Designing a nanobody against a Brevundimonas DUF6916 protein

A phenylalanine, large, flat and hydrophobic, sits in a loop just beyond a short helical stretch of the target, a DUF6916 domain-containing protein from an unclassified Brevundimonas. The sequence used may be only one domain of that protein.

Target: MSVESPPMLLQAYHFTPFAGRQWLVDTQPKAITIQLDEVENLRGGMPGGRDPFVLIFSTPWDTLLVEGHYLMRPGQDAEAVSIHLIPTQTAPGPRRKYHAVFN

Starting nanobody: EVQLVESGGGLVQAGGFLRLSCELRGSIDDGGWMAWFRQAPGKEREFVAGMFFSITYAEFVKGRFTISRDNAKSTVYLQMSSLKPEDTAIYFCARSKDGLIKKKAEDYDYWGRGTQVTVSS

Modelled complex:
Amino acid sequence: MSVESPPMLLQAYHFTPFAGRQWLVDTQPKAITIQLDEVENLRGGMPGGRDPFVLIFSTPWDTLLVEGHYLMRPGQDAEAVSIHLIPTQTAPGPRRKYHAVFN
Amino acid sequence: EVQLVESGGGLVQAGGFLRLSCELRGSIDDGGWMAWFRQAPGKEREFVAGMFFSITYAEFVKGRFTISRDNAKSTVYLQMSSLKPEDTAIYFCARSKDGLIKKKAEDYDYWGRGTQVTVSS
């Protein structure tokens, strides 16, 4: 019998303690640092389903992540989670923004 | 102030069932990261189960216990089945300061008072 169960459905409260903190992204050849800027609750969730939310991440302008699924962790020794990052259109600025949408 | 309140312990026959509850009380919205530990007389507290992005069980559980969460009640449950006399212990829920799940009791800062589970043969 496996000692691990399937991953539970992720909720906004899984991420709120880590807002404003830097996360690690398991990229090759070397992990990079990304910042969780905000956990934004959304309206309009399905009855009986997850309350929808968006994670807003950012990197320095010279760091570019294309759309994709990344293994990310909120600390060096933390459990990693797969997050689908989508770069957002923004005016030029000091940081690049990404959204992860949880419906 | 953060408070962890366990309930659901009691006396049960070997092979029986119990459902433990751990309610998080207080003003902190800290992501609900909680773990269960247990302590038998004369022994150190040992990790039983925890939930973060996924669920982790100690090896001795061997599929007999199930951890779950009711988000609306800020409560984590430990459903215990196929109970054995060696499961007799005080069961605690615990939380680390940084909200991360760790297997060593020394890494946890918030503890409930515990709930006694006694399994008779």
């Amino acid at each position: 019998m496996s000692v691990e169960s399937p991953p539970m459905l992720l909720q906004a409260y899984h991420f709120t303690p880590f807002a404003g903190r830097q996360w690690l992204v398991d990229t090759q050849p070397k992990a990079i640092t990304i910042q969780l800027d905000e956990v934004e609750n959304l309206r309009g969730g399905m009855p009986g389903g997850r309350d929808p939310f968006v994670l807003i991440f950012s990197t320095p302008w010279d760091t570019l992540l294309v759309e994709g699924h990344y293994l990310m962790r909120p600390g060096q020794d933390a459990e990693a989670v797969s997050i689908h990052l989508i770069p957002t259109q923004t005016a030029p600025g000091p940081r690049r923004k990404y959204h992860a949408v949880f419906n | 102030e953060v408070q962890l309140v366990e309930s659901g312990g009691g006396l049960v026959q070997a092979g029986g069932f119990l459902r433990l509850s751990c309610e998080l009380r207080g003003s902190i919205d800290d992501g609900g990261w909680m773990a269960w530990f247990r302590q038998a007389p004369g022994k150190e507290r040992e990790f039983v189960a925890g939930m973060f992005f996924s669920i982790t069980y100690a090896e001795f559980v061997k599929g007999r216990f199930t951890i779950s969460r009711d988000n609306a009640k800020s409560t984590v449950y430990l459903q215990m089945s196929s109970l054995k006399p060696e499961d007799t212990a005080i069961y605690f829920c615990a939380r680390s300061k940084d909200g991360l799940i760790k297997k060593k009791a020394e890494d946890y800062d918030y503890w409930g008072r515990g709930t006694q589970v006694t399994v008779s043969s």

Nothing here is measured: the structures are predictions, and a computed score of the interface settles every comparison. Residues are numbered sequentially along each chain, not by an antibody scheme. Substitutions are always in the binder, often in its variable loops CDR1, CDR2 and CDR3, and each mutant is made from the best design so far.

1. What does Phe52Glu + Tyr57Ser + Ala58Leu do in CDR2? The starting design has no reliable placement on the target, so the old residues have no known partners. The mutant scores below the start. It trades two aromatic rings for polar groups and enlarges an alanine, but its placement is also uncertain, and no contacts explain the drop.

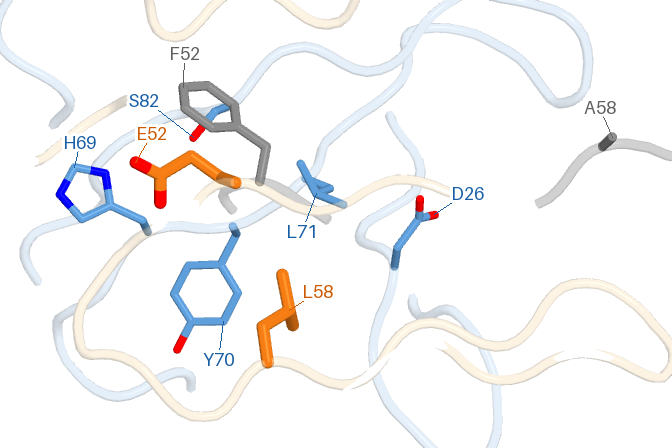
Phe52Glu and Ala58Leu near target His69, Tyr70 and Leu71, with the old binder laid onto the new pose, old side chains gray, new ones orange and target residues blue. Dashes in these pictures mark polar contacts in a single prediction; a bond that most other predictions lack is treated as absent in the text.

2. How does Gly31Ser + Phe53Ile + Glu59Ser fare, with one substitution in CDR1 and two in CDR2? Again the old contacts are unknown. This mutant ranks worse. It loses a flexible glycine, a ring and a negative charge, and without a dependable pose none can be singled out.

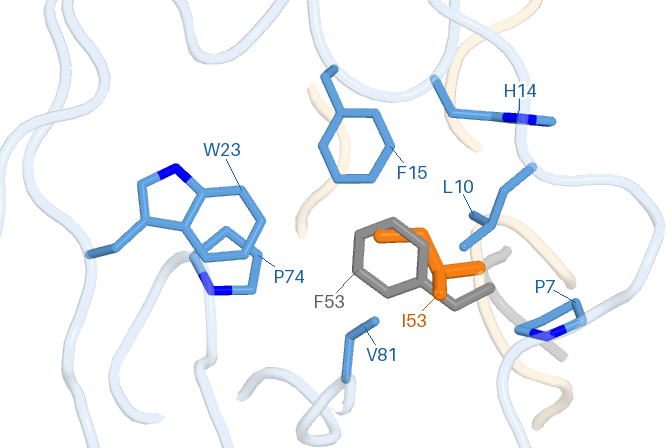
Phe53Ile with target Leu10, His14, Phe15, Trp23 and Val81.

3. What follows from Gly31Ala + Phe52Leu + Asp98Ser, which alters each CDR at a residue with no established partner? The score stays about level. The binder remains unplaced, and the start is retained.

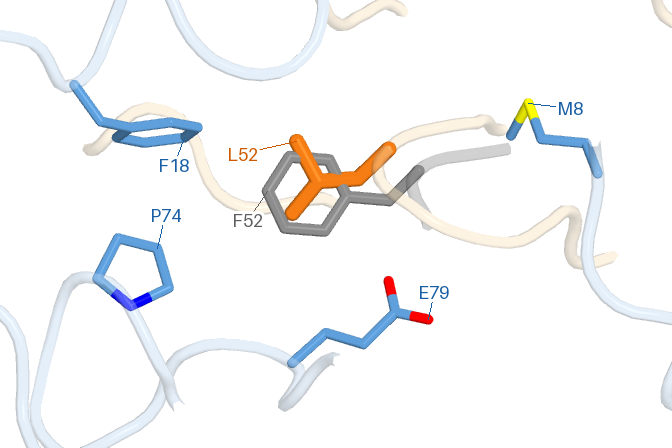
Phe52Leu with target Met8, Phe18, Pro74 and Glu79.

4. What about Trp33Ile + Tyr57Ser + Leu100Met, replacing two aromatics and a CDR3 leucine whose contacts are undefined? It ranks about the same as the start, and the pose is still unresolved. A tie between two unplaced designs says little about what these positions tolerate.

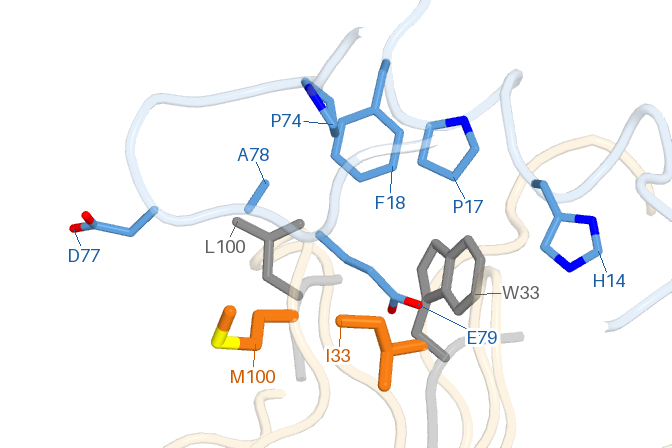
Leu100Met and Trp33Ile with target His14, Pro17, Phe18 and Pro74.

5. Where does Asp29Arg + Ser54Tyr lead, reversing a CDR1 charge and adding a CDR2 ring? Neither old residue has a known contact. The mutant is inferior by the score, and its uncertain pose offers no reason why.

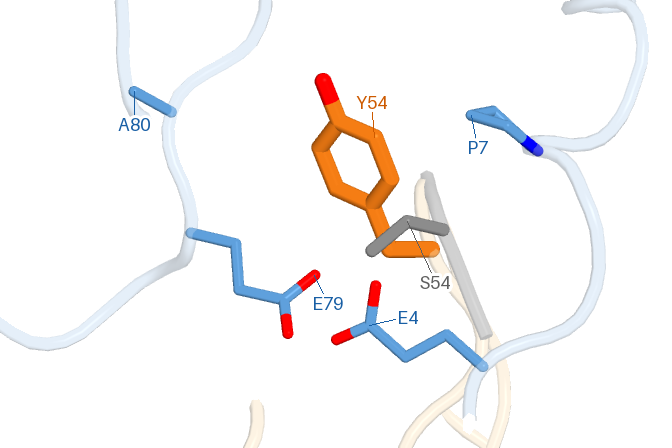
Ser54Tyr with target Glu4, Pro7, Glu79 and Ala80.

6. How does Gly31Asp + Leu100Thr compare, putting polar side chains at two positions without assigned partners? There is little difference in rank. No trustworthy pose emerges, so the start remains the best design so far.

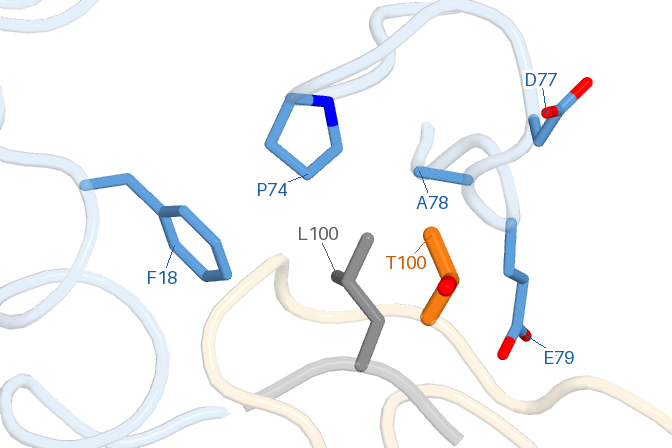
Leu100Thr with target Phe18, Pro74, Asp77 and Ala78.

7. What comes of Phe53Leu + Tyr57Thr + Asp109Lys, which removes two CDR2 rings and reverses a CDR3 charge? The old contacts are unknown here too. The mutant scores below the start and stays unplaced. Like mutant 2 it lacks Phe53, though other substitutions cloud both comparisons.

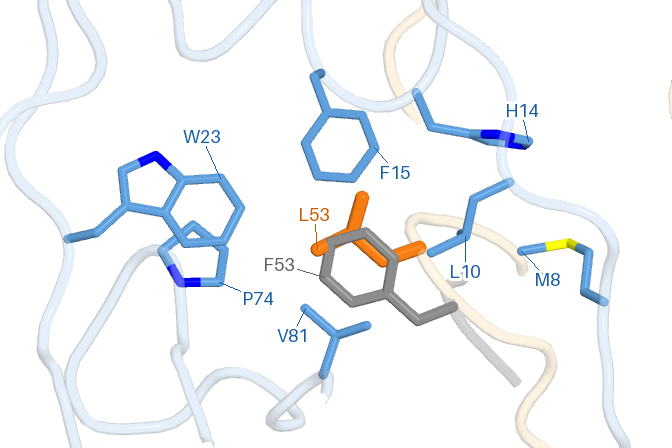
Phe53Leu with target Leu10, His14, Phe15, Trp23 and Val81.

8. What happens with Phe52Leu + Glu59Leu + Ile101Thr, at two CDR2 residues and one CDR3 residue with no defined partners? The mutant ranks better and becomes the best design so far. It has a credible pose: binder Leu52 rests against target Phe18, Leu59 grazes target Met1 and Ser2, and Thr101 makes no consistent contact. Leucine against phenylalanine is a natural hydrophobic pairing, but Phe52Leu also appears in mutant 3 without a gain, so the credit belongs to the combination.

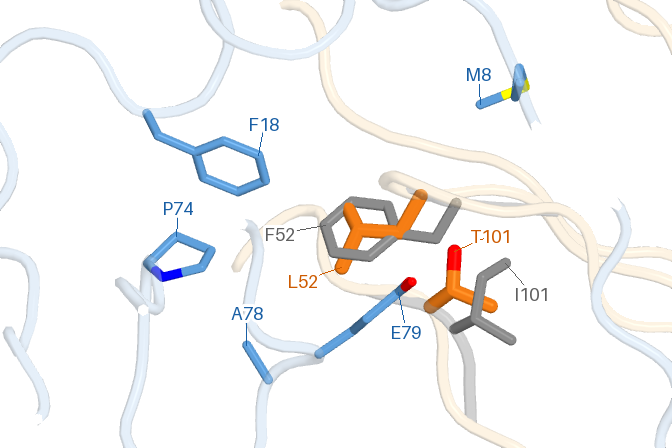
Phe52Leu and Ile101Thr with target Met8, Phe18, Ala78 and Glu79.

9. How does Trp33Tyr + Leu52Phe + Ile55Pro perform? Binder Trp33 lies against target Tyr13, His14 and Phe18, Leu52 against Phe18, and Ile55 against Met8. The mutant is far inferior by the score, and the pose dissolves. Three nonpolar contacts are disturbed at once, and proline also restricts the backbone and removes its hydrogen bond donor. Any of these could be responsible.

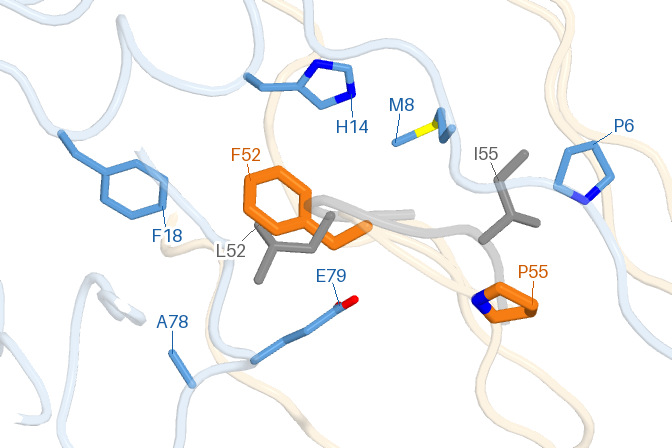
Leu52Phe and Ile55Pro with target Pro6, Met8, His14 and Phe18.

10. What is the effect of Ser54Arg + Tyr57Leu in CDR2? Binder Ser54 hydrogen bonds to target Glu79 through both side chain and backbone, while Tyr57 only brushes target Ser2 and Val3. The mutant scores far above the best design so far and replaces it. Arg54 keeps the backbone bond and lies along target Glu4, Pro7 and Glu79, acidic surroundings that suit a long, positive side chain. Binder Leu57 and Phe53 form backbone-to-backbone bonds with target Val3 and Met8, respectively. Binder Ile55 leaves Met8 and bonds through its backbone to target Ser5, and Leu52 gains contact with target Glu79. The gain plausibly comes from CDR2 lining up with the target's N-terminal segment, though the two substitutions cannot be separated.

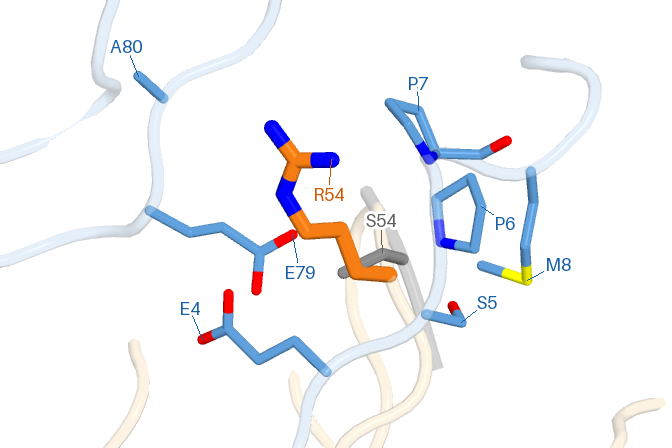
Ser54Arg with target Glu4, Ser5, Pro7, Glu79 and Ala80.

11. What does Met51Leu + Leu100Ser + Lys102Asn bring? Binder Met51 touches target Met8, Leu100 covers target Phe18, Pro74 and Gly75, and Lys102 has no regular partner. It ranks worse. Leu51 keeps the Met8 contact, but Ser100 only skims target Asp77 and Ala78, and Asn102 skims Asp77. Binder Arg54 gains a salt bridge to target Glu79 and a bond to the Ser5 backbone, yet these do not compensate. The likeliest cost is the loss of leucine's hydrophobic cover.

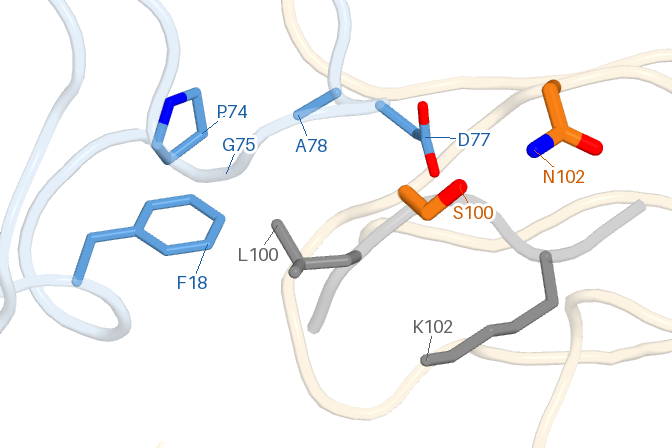
Leu100Ser and Lys102Asn with target Phe18, Pro74, Gly75 and Asp77.

12. How does the conservative pair Phe53Leu + Leu57Ile turn out? Binder Phe53 nestles among target Leu10, His14, Phe15, Pro74, Glu79 and Val81, with backbone bonds to Met8 and Glu79. Leu57 pairs its backbone with target Val3. The mutant scores far below the best design so far and has no reliable pose. Leucine probably underfills the space the ring occupies, which fits the declines of mutants 2 and 7. Isoleucine's branch near the backbone may also disturb the pairing at 57.

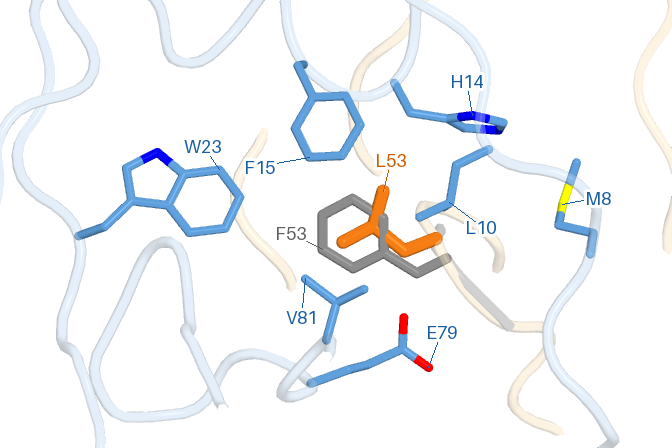
Phe53Leu with target Leu10, His14, Phe15, Trp23 and Val81.

13. What results from Met51Leu + Lys104Arg? Binder Met51 contacts target Met8, while Lys104 in CDR3 has no lasting contact. This mutant is superior by the score, and both substitutions are carried forward. Leu51 still meets Met8, Arg104 finds no partner, and binder Thr56 loses its packing against target Glu4, so the contacts do not explain the gain. The result does suggest that Met51Leu is not what holds mutant 11 back.

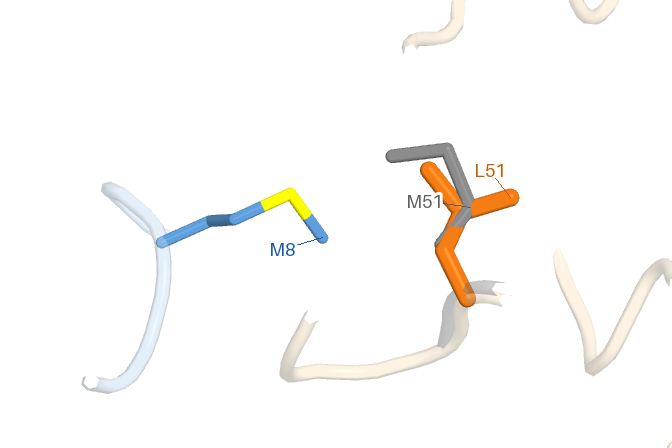
Met51Leu with target Met8.

14. Where does Lys97Val + Leu100Ser rank? In CDR3, Lys97 has no persistent partner, and Leu100 sits against target Phe18 and Pro74. It ranks worse than the best design so far. The backbone of Val97 bonds to target Arg21 in place of binder Asp98, and binder Thr101 gains contacts with target Asp77 and Glu79. Ser100 again merely grazes target Asp77 and Ala78. Two declines sharing this substitution suggest that serine is too small and polar for the patch.

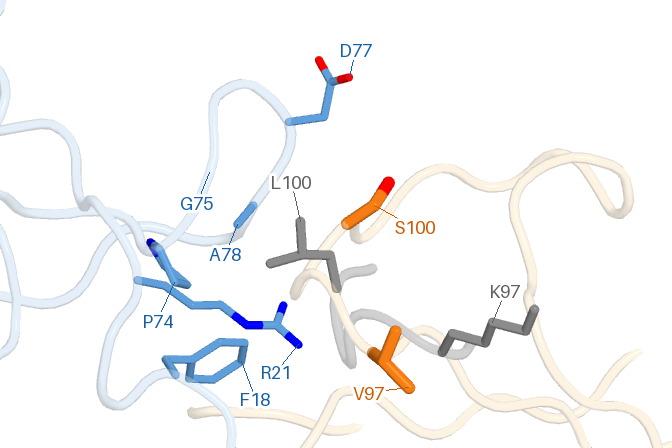
Leu100Ser and Lys97Val with target Phe18, Arg21, Pro74 and Ala78.

15. What does Thr56Asp + Leu100Phe do? Binder Thr56 lightly touches target Ser2, Val3 and Glu4, and Leu100 rests on target Phe18 and Pro74. By the score the mutant is far inferior, and its placement becomes uncertain. Aspartate may be repelled by target Glu4, the rigid ring may fit poorly where leucine sits, or both.

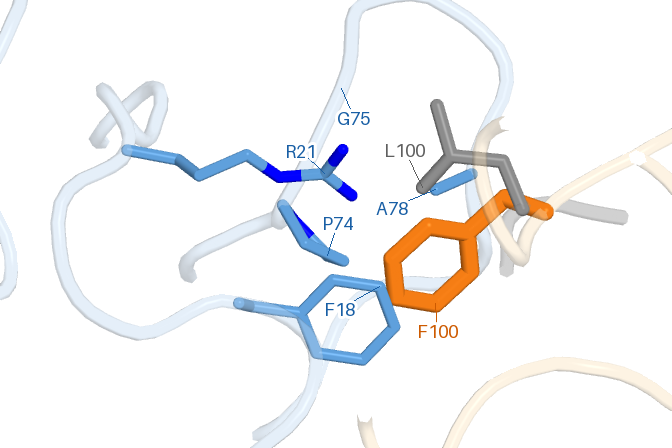
Leu100Phe, laid onto the earlier design's pose, with target Phe18, Arg21, Pro74 and Gly75.

16. How does Asp29Leu + Gly99Met + Lys102Asn fare? Binder Asp29 lies against target Pro17, Gly99 just reaches target Phe18, and Lys102 has no stable contact. The mutant scores above the best design so far and takes its place. Met99 now meets Pro17, while Leu29 and Asn102 have no steady partners. Binder Gly31 gains a backbone-to-backbone bond with target Tyr13, Thr56 regains target Glu4, and Leu100 adds target Ala78. Binder Leu59 loses target Ser2 and Val3, and Asn71 loses Tyr13. Methionine may suit the nonpolar proline ring better than aspartate does, but no substitution is tested alone.

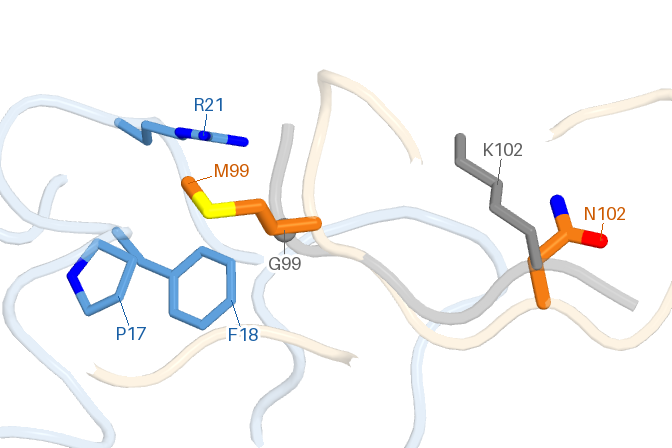
Gly99Met and Lys102Asn with target Pro17, Phe18 and Arg21.

17. What follows from Gly31Phe + Leu100Tyr? Binder Gly31 pairs its backbone with target Tyr13, and Leu100 contacts target Phe18, Pro74, Gly75 and Ala78. The mutant ranks far worse. Phe31 loses the bond and only brushes target Pro17, while Tyr100 retains just Gly75. Binder Arg54 gains a salt bridge to target Glu4 but loses its hold on Ser5. Either ring may be too bulky for its place, and the result at 100 echoes mutant 15.

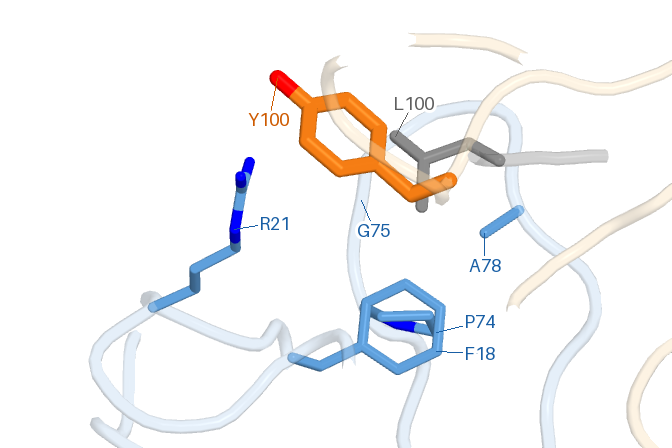
Leu100Tyr with target Phe18, Arg21, Pro74, Gly75 and Ala78.

The best design overall is mutant 16, which ranks far better than the start and has a confidently predicted interface. It carries Asp29Leu + Met51Leu + Phe52Leu + Ser54Arg + Tyr57Leu + Glu59Leu + Gly99Met + Ile101Thr + Lys102Asn + Lys104Arg.

Final nanobody: EVQLVESGGGLVQAGGFLRLSCELRGSILDGGWMAWFRQAPGKEREFVAGLLFRITLALFVKGRFTISRDNAKSTVYLQMSSLKPEDTAIYFCARSKDMLTNKRAEDYDYWGRGTQVTVSS

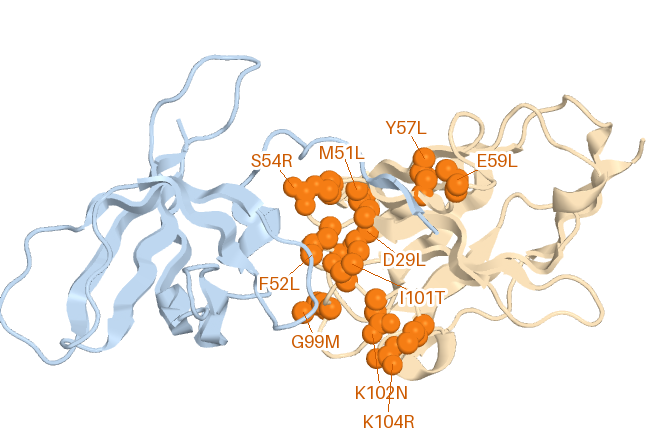
The whole final complex, with the target pale blue, the binder pale orange and side chains that differ from the start as orange spheres.

The predictions favor a binder whose CDR2 runs along the target's N-terminal segment, with backbone bonds from binder positions 53, 55, 57 and 59 to target Met8, Ser5, Val3 and Met1, respectively. Binder Phe53 is the apparent anchor, its ring surrounded by target Leu10, His14, Phe15, Trp23, Pro74 and Val81. Next to it, a long, positive side chain suits position 54, where arginine forms a salt bridge with target Glu79 and bonds to the backbones of Ser5 and Ala80.

Around that core, the predictions favor nonpolar, nonaromatic side chains: binder Leu51 on target Met8, Leu52 and Leu100 on target Phe18, and Met99 on target Pro17. Binder Gly31 lies backbone to backbone with target Tyr13, and Thr101 offers a hydroxyl to target Glu79. They disfavor mutants with a smaller residue at binder position 53, serine or an aromatic ring at 100, proline at 55, aspartate at 56 or phenylalanine at 31. Each of these comes with other substitutions, so the warnings are firmest at 53 and 100, where the pattern repeats.